The target was a bacterial periplasmic beta-glucosidase.

Target sequence: MSYTQFKFGNLRLEKSRIKTGGTTRVKVDVTNKGTRAGDEIVQLYIRDKVSSVTRPVKELKGFKRVSLKPKETKTVILDIGKEQLAFHNIDYKYVVEPGEFDIMVGNSSRDEDLLKTTLTVN

Starting minibinder sequence: MEERYEVRLGNVELRVSRSFAEFLEKIKDDLTYKVEKDDNGVIYTFRSKKTGRIRALLAVPRNRSFLIINSKKGSQQIDKRDFEFRILE

Here is the predicted structure of the unmutated complex.
């Protein structure tokens, strides 16, 4: 039995540039291309392109479940702030470092399943 | 199918590869979890008590199940056919 196919598009940030104490939101449009209603788990991954202590890897930082009727499109919004961007630095302080972050959204952790945009933190 | 090893996180028994089971056993005493359940499925989010970071996610939506494990290698997704789980009451 083939279940619902979801298409992700139009990945965008409300603010593509924020200060270390700032917040933004990432938005993605999710469309049910199938013939049956279904649920999708929209996943947010973040990669700090330059880390002071670790090599850059993508990490799940948020998710949101969305329910869509056939052919329905919804805009899904996920928050990005200190909880998503901070890490424990070499001094064991919980900080957001200035830099560029890959913001990736999709339905799996695989690169081919993720849309990507860049958040700049100053 | 490869041999699977059991690890218990909260009220969830997972059967995963040896390497994933060893990793989860190593960190499990540092985990807390939250359950989000509704008509459309259940999501277990396992976070480090020390850092608050997501270390594992078990998602059981109506149409597919998957497990995500966050390690120093980043996020790795394990799809339904490559793991088993049981929710204990």
């Amino acid at each position: 039995m083939s279940y619902t196919q979801f298409k992700f598009g139009n990945l965008r940030l409300e603010k593509s540039r924020i200060k270390t104490g700032g917040t933004t939101r990432v938005k993605v449009d999710v469309t049910n291309k199938g013939t049956r209603a279904g649920d999708e788990i929209v996943q947010l991954y973040i990669r700090d392109k330059v880390s002071s202590v670790t090599r850059p890897v993508k990490e799940l930082k948020g998710f949101k479940r969305v329910s869509l009727k056939p052919k329905e499109t919804k805009t899904v919004i996920l928050d990005i702030g200190k909880e998503q961007l901070a890490f424990h630095n070499i001094d064991y302080k919980y900080v957001v470092e200035p830099g560029e972050f890959d913001i990736m959204v999709g339905n799996s952790s695989r690169d081919e399943d993720l849309l990507k945009t860049t958040l700049t933190v100053n | 199918m490869e041999e699977r090893y059991e690890v218990r996180l909260g009220n969830v028994e997972l059967r995963v590869s040896r390497s994933f089971a060893e990793f989860l056993e190593k960190i499990k005493d540092d985990l807390t979890y939250k359950v989000e359940k509704d008509d459309n499925g259940v999501i277990y989010t396992f976070r480090s008590k020390k850092t608050g970071r997501i270390r594992a996610l078990l998602a059981v939506p109506r149409n597919r199940s998957f497990l995500i494990i966050n390690s120093k290698k980043g996020s790795q997704q394990i799809d339904k056919r490559d793991f088993e789980f049981r929710i204990l009451e």

All structures and binding outcomes here were predicted by computation, and none was measured experimentally.

## Design 1

Arg53Tyr/Phe66Arg replaced a binder loop arginine, salt-bridged to target Glu59, and a strand 6 phenylalanine that lay against target Ile41 and Gln43. The predicted outcome was a large loss of binding relative to the starting design, which remained the parent sequence.

Tyr53 reached target His88 and Tyr94, while Arg66 paired with target Glu40 and hydrogen-bonded to the Asn107 backbone. These gains probably could not repay the loss of aromatic packing and of salt bridges, including that from binder Asp79 to target Arg110.

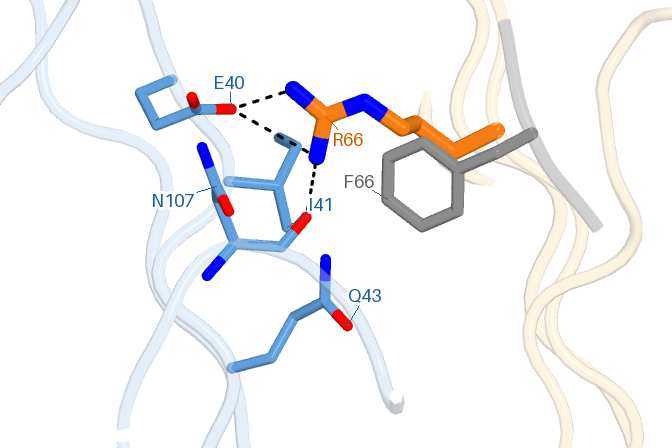
Phe66Arg, with the old side chain in gray, the new one in orange, and target Glu40, Ile41, Gln43 and Asn107 in blue. In every panel, a dashed line is a polar contact in that particular model; the text follows the consensus of the predictions, so the two can differ.

## Design 2

Ile68Val/Lys73Glu shortened a strand 6 side chain resting on target Leu60 and reversed the charge of a loop residue that grazed target Val57. On this prediction, the pair would make binding stronger, and it became the parent sequence.

Both new residues kept the same partners, so the contacts did not explain the gain or show which replacement produced it.

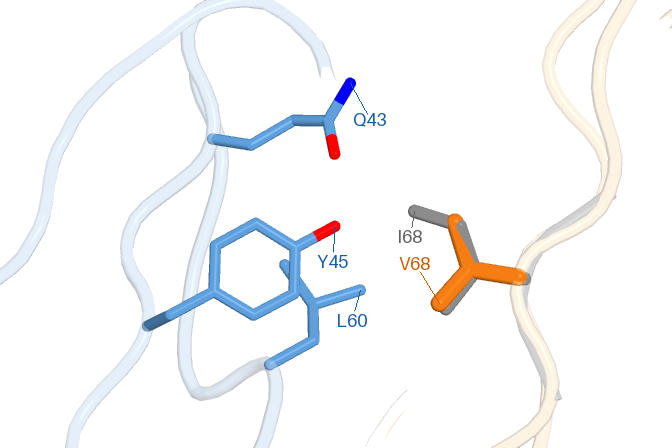
Ile68Val beside target Gln43, Tyr45 and Leu60.

## Design 3

Arg62Gln/Asp79Val neutralized two binder loop residues: Arg62 had no consistent partner, whereas Asp79 formed a salt bridge with target Arg110. The combination was predicted to be strongly unfavorable for binding.

No reliable bound arrangement emerged. Losing the salt bridge seemed the likelier cause, although neither replacement was tested alone.

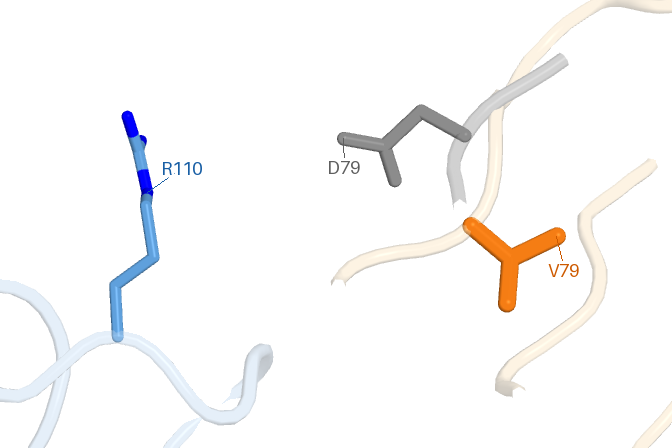
Asp79Val near target Arg110.

## Design 4

Val68Tyr put an aromatic ring on strand 6, where valine had touched target Leu60. Versus the parent sequence, this design was predicted to bind far worse.

The binder could not be placed with confidence. Since both isoleucine and valine had been accommodated, tyrosine was probably too bulky for the space beside target Leu60.

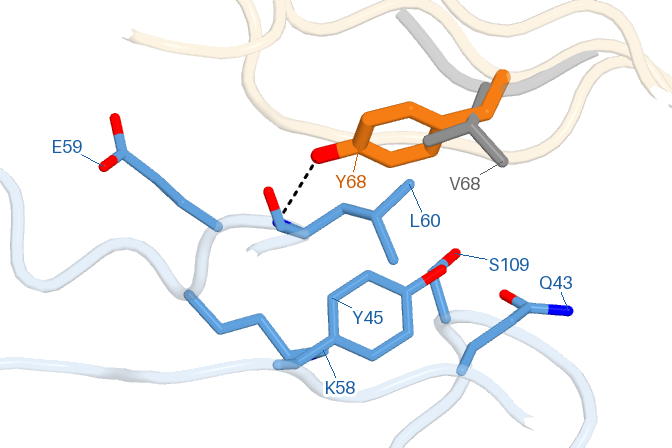
Val68Tyr among target Gln43, Tyr45, Leu60 and their neighbors.

## Design 5

Asp38Tyr/Ile54Val/Gln77Lys altered three binder sites. Asp38 on strand 3 had paired with target Arg65, loop residue Ile54 had touched target Lys61, and Gln77 on strand 7 had met target Ser108 and hydrogen-bonded to Ser109. With these replacements, affinity was expected to decrease sharply.

The complex was too uncertain to read. Removing a salt bridge and bringing a lysine near target Arg110 were both plausible penalties.

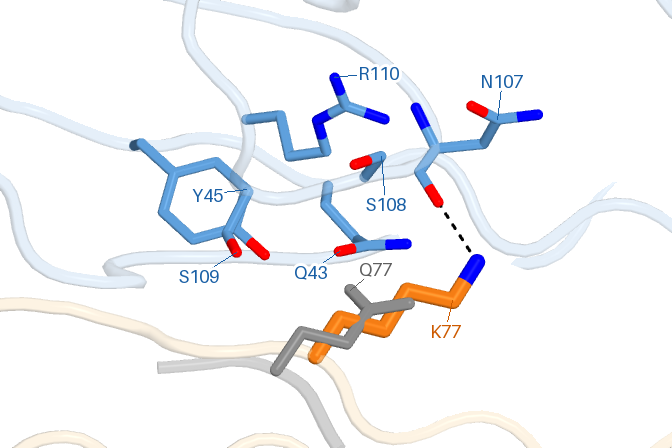
Gln77Lys near target Ser108, Ser109 and Arg110.

## Design 6

Ser75Ala removed a hydroxyl from strand 7. The serine had lain against target Tyr45 and hydrogen-bonded to the backbones of target Lys58 and Leu60. The computed outcome was a gain in binding, and the replacement was carried forward.

Ala75 gave up the bond to target Leu60 but kept the main-chain pairing with Lys58 and nestled against Tyr45 and Glu59. A methyl group probably suited this tight site better, since burying a hydroxyl can cost more in lost hydration than its hydrogen bond returns.

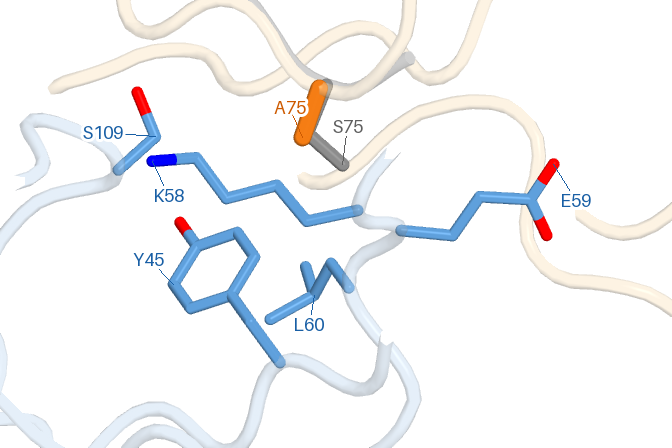
Ser75Ala beside target Tyr45, Lys58, Glu59 and Leu60.

## Design 7

Arg4Leu changed a binder loop residue that had no lasting contact with the target. On this prediction, it would make binding essentially no different, and it was not kept.

Leu4 found no partner either, as would be expected away from the interface.

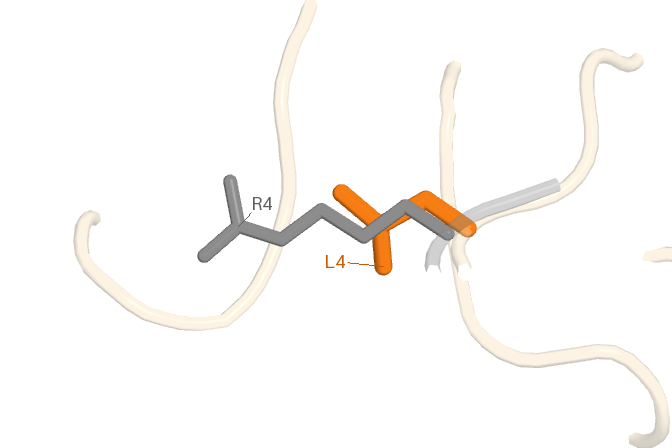
Arg4Leu, with no target residue close enough to be drawn.

## Design 8

Thr45Trp/Gly74Ile/Ala75Tyr enlarged three binder residues. Thr45 on strand 4 had touched target Phe63, loop residue Gly74 had skimmed target Val57 and Lys58, and Ala75 had sat against target Tyr45 and Glu59 while pairing with Lys58. The set was modelled as highly unfavorable for binding.

No dependable complex was obtained. Added bulk may have held the paired backbones apart, but the blame could not be assigned to one replacement.

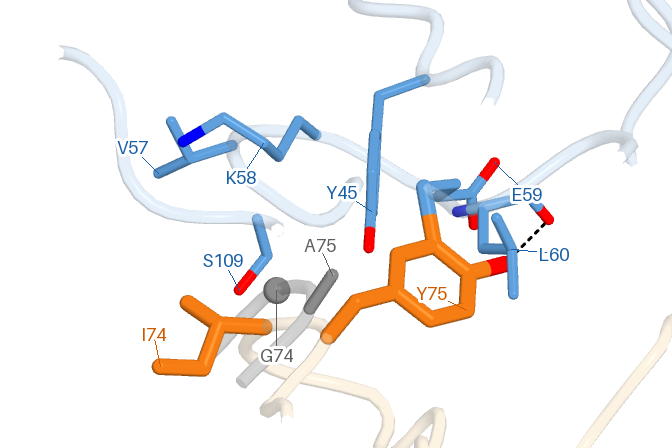
Gly74Ile/Ala75Tyr near target Tyr45, Val57, Lys58 and Glu59.

## Design 9

Pro61Leu/Lys72Arg/Ile78Leu changed a strand 5 proline lying on target Ile41, a loop lysine brushing target Val57, and a strand 7 isoleucine without a regular partner. Versus the parent sequence, the design was predicted to bind better, and all three replacements were adopted.

Each kept its predecessor's contact pattern, while binder Ile43 came against target Arg65 and binder Asp38 approached the like charge of target Asp39. Leucine, which has the backbone NH that proline lacks, may have made a more regular strand, although its contribution was not isolated.

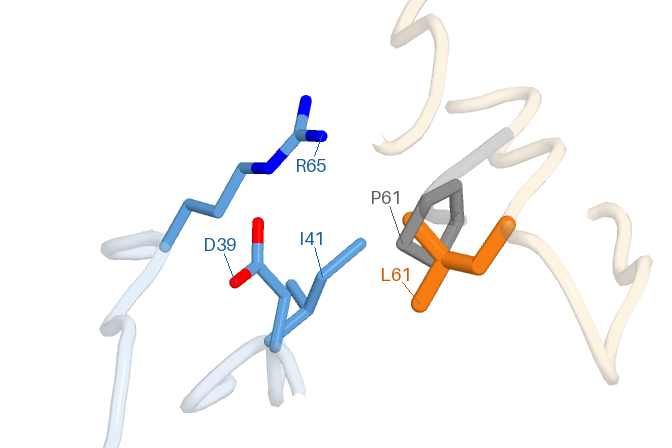
Pro61Leu beside target Asp39, Ile41 and Arg65.

## Design 10

Val42Asp/Ala75Tyr put a charge on strand 4, where valine had only grazed target Arg65, and a ring where alanine had fitted against target Tyr45, Lys58 and Glu59. With this pair, affinity was expected to fall steeply.

Asp42 stayed peripheral. Tyr75 touched target Tyr45, Glu59 and Leu60 but lost the main-chain bond to Lys58, and binder Val68 came off target Leu60. The ring probably wedged the chains apart, though the aspartate may also have contributed.

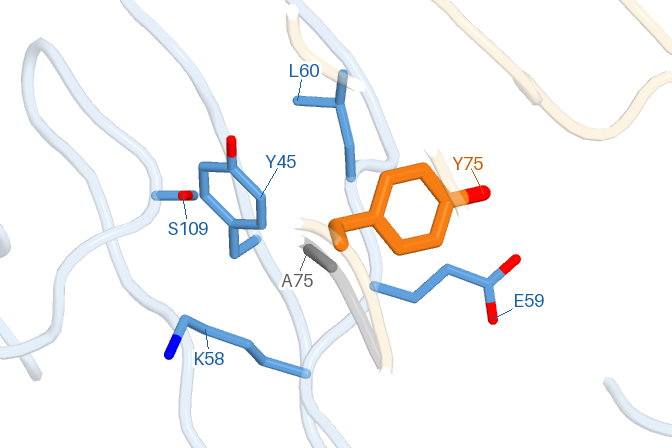
Ala75Tyr among target Tyr45, Lys58, Glu59 and Leu60.

## Design 11

Gly41Lys/Arg53Trp/Asp79Gln replaced a strand 4 glycine at the fringe of target Arg65, a loop arginine near the like charge of target Lys61, and the aspartate paired with target Arg110. The predicted outcome was a loss of binding.

Trp53 settled against target Ala86, Phe87 and Tyr94, and Lys41 bridged to target Asp39, though close to the positive Arg65. Gln79 held no steady contact. As in design 3, losing the Asp79 salt bridge was a reasonable suspect, here perhaps outweighing the new packing.

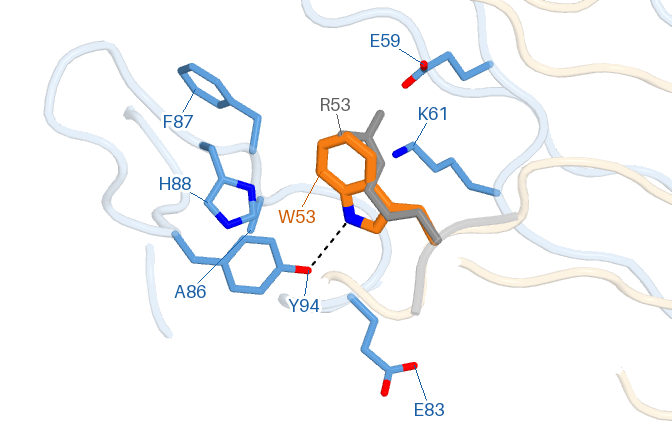
Arg53Trp near target Lys61, Ala86, Phe87 and Tyr94.

## Design 12

Leu61Tyr enlarged the strand 5 residue covering target Ile41. On this prediction, binding would be about the same, so leucine stayed.

Tyr61 extended to target Asp39 and Arg65 while retaining Ile41, but binder Ile43 lost its contact with Arg65. The site apparently had room for a ring, with gains and losses roughly cancelling.

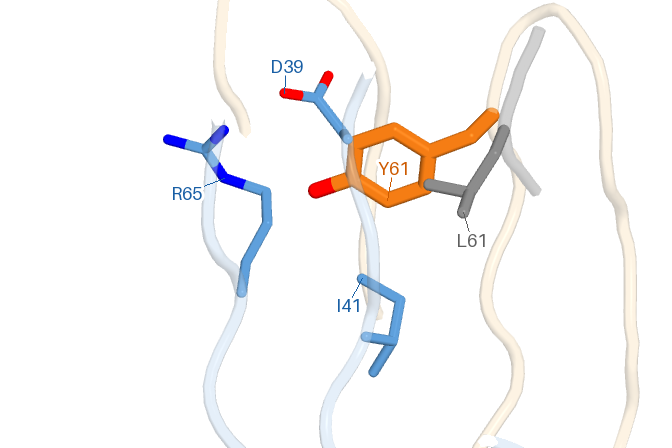
Leu61Tyr beside target Asp39, Ile41 and Arg65.

## Design 13

Asn63Asp/Gln76His changed a loop asparagine, by then without a stable partner, and a strand 7 glutamine that just reached target Ser109. The pair was predicted to be neutral for binding and was set aside.

Asp63 gained a salt bridge to target Arg36, while His76 remained marginal. The bridge may have added little because water competes well for charges at an interface's edge.

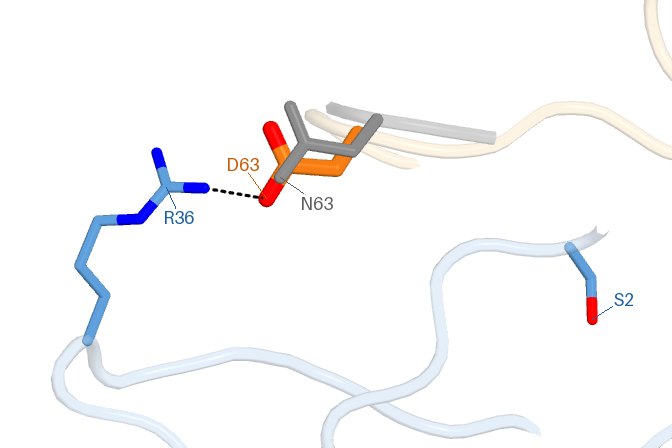
Asn63Asp near target Ser2 and Arg36.

## Design 14

Thr51Trp/Ala75Asp replaced a loop threonine touching target His88 and the alanine tucked against target Tyr45, Lys58 and Glu59. Versus the parent sequence, it was predicted to bind worse.

Trp51 added a hydrogen bond to target His88. Asp75 kept the pairing with target Lys58 and bonded to the Leu60 backbone, but left Tyr45, and binder Asn70 lost its hold on target Glu59 and Leu60. This suggested that a carboxylate disturbed a site suited to a small nonpolar group, though the tryptophan could not be cleared.

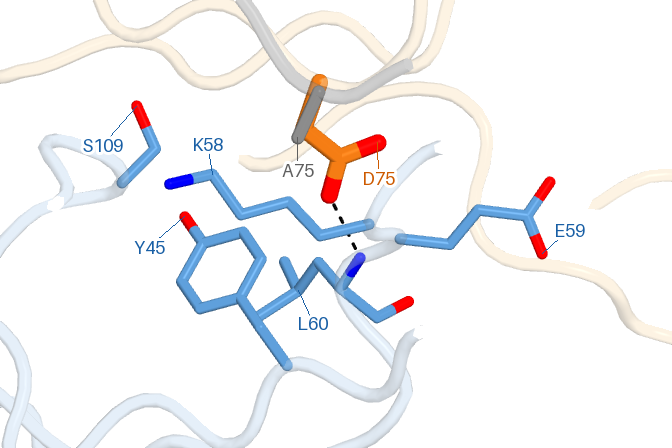
Ala75Asp beside target Tyr45, Lys58, Glu59 and Leu60.

## Design 15

Gly41Ser/Thr45Val/Arg64Lys made modest changes on strands 4 and 6. Gly41 had skirted target Arg65, Thr45 had touched target Phe63, and Arg64 had engaged target Glu40 and the Asn107 backbone. With these replacements, affinity was expected to stay put, and the parent sequence was retained.

Ser41 hydrogen-bonded to target Asp39 and Arg65, and Val45 stayed on target Phe63. Lys64 lost the backbone bond but kept the salt bridge, so the essential chemistry was probably preserved.

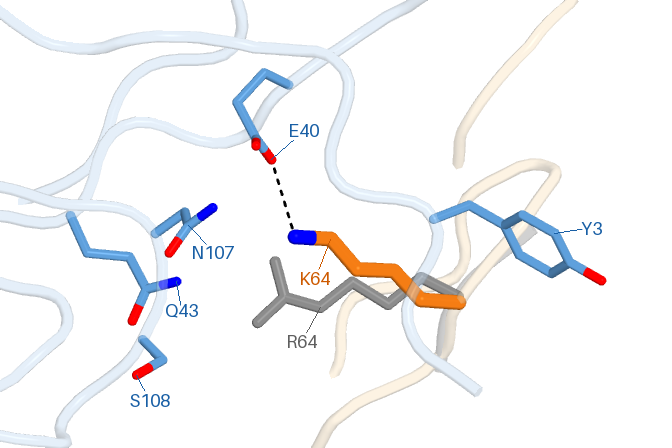
Arg64Lys near target Glu40 and Asn107.

## Design 16

Glu36Gln/Thr51Asn/Ile54Leu altered a strand 3 glutamate that grazed target Phe63 and Arg65, a loop threonine on target His88, and a loop isoleucine loosely facing target Leu60 through Phe63. The computed outcome was no real change in binding, and none was adopted.

Gln36 and Asn51 kept the same partners, and Leu54 rested on target Leu60. Such conservative replacements probably left the interface much as it was.

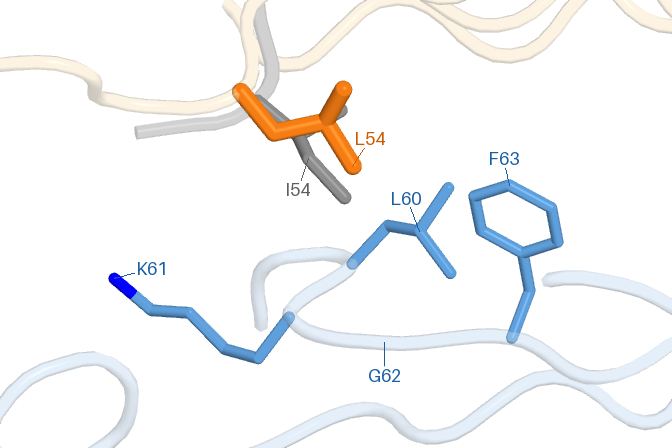
Ile54Leu alongside target Leu60, Lys61, Gly62 and Phe63.

## Design 17

Gln77Pro replaced the strand 7 glutamine that touched target Ser108 and hydrogen-bonded to Ser109. On this prediction, it would leave binding much the same, and glutamine was kept.

Pro77 gave up those contacts and leaned on target Arg110, while the backbone of binder Ala75 picked up a bond to target Ser109. That rearrangement probably compensated.

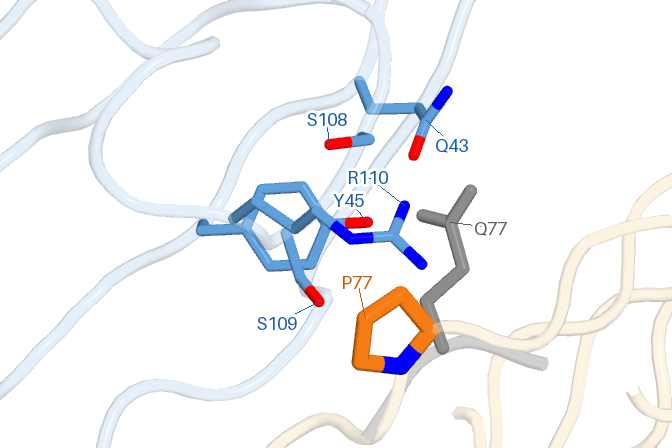
Gln77Pro near target Ser108, Ser109 and Arg110.

## Design 18

Leu57Ile/Arg64Trp/Val68Met changed strands 5 and 6. Leu57 had covered target Leu60 and Phe63, Arg64 had held target Glu40 and Asn107, and Val68 had touched target Leu60. The combination was predicted to be very unfavorable for binding.

Ile57 and Met68 kept their partners, but Trp64 turned to target Met1 and Tyr3, and binder Phe66 left target Gln43. Given that lysine had been tolerated at position 64, the lost positive charge was a likely cause, though the longer methionine could also have crowded its site.

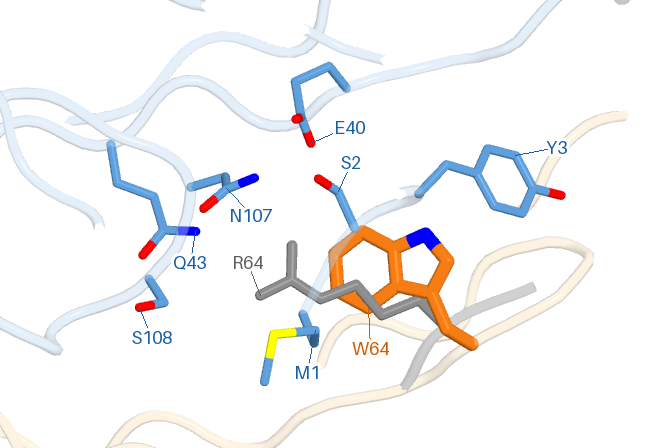
Arg64Trp among target Met1, Tyr3, Glu40 and Asn107.

## Design 19

Glu36Gln, now on its own, neutralized the strand 3 residue lightly touching target Phe63 and Arg65. Versus the parent sequence, it was predicted to bind about equally well and was not retained.

Gln36 only brushed target Phe63, suggesting that this peripheral charge mattered little.

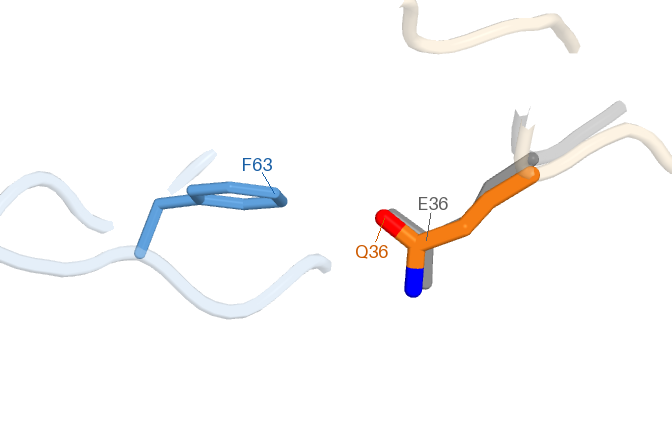
Glu36Gln near target Phe63.

## What the predictions favor

The best overall was design 9, which carried Pro61Leu/Ile68Val/Lys72Arg/Lys73Glu/Ser75Ala/Ile78Leu and was predicted to bind far better than the starting design, with a confidently modelled interface.

Final sequence: MEERYEVRLGNVELRVSRSFAEFLEKIKDDLTYKVEKDDNGVIYTFRSKKTGRIRALLAVLRNRSFLVINSREGAQQLDKRDFEFRILE

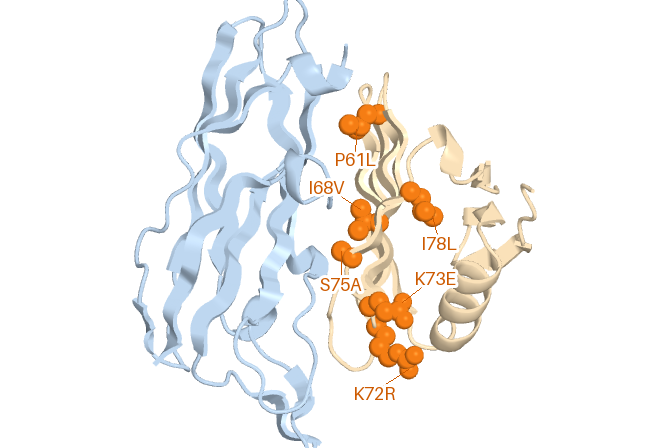
The final complex, with the target in pale blue, the binder in pale orange, and side chains that differ from the start as orange spheres.

The predictions favor a binder sheet that covers target Ile41, Leu60 and Phe63 with hydrophobic side chains, here Ile43, Leu57, Leu61, Phe66 and Val68. Binder position 61 accepts leucine or tyrosine, whereas position 68 appears to need a compact aliphatic residue. Alanine is preferred at binder position 75, where it fits against target Tyr45 and allows main-chain pairing with Lys58, while binder Asn70 bonds to the target Leu60 backbone.

Around that center, they favor complementary charges: binder Asp38 with target Arg65, binder Asp79 with target Arg110, and arginine or lysine at binder position 64 with target Glu40, although the evidence for each came from combined replacements. The changes to avoid are bulk at binder positions 68 and 75, a polar group at 75, and probably any exchange of those salt bridges or the Phe66 ring for peripheral contacts. Designs that added contacts toward target Arg36, His88 or Tyr94 brought no predicted gain.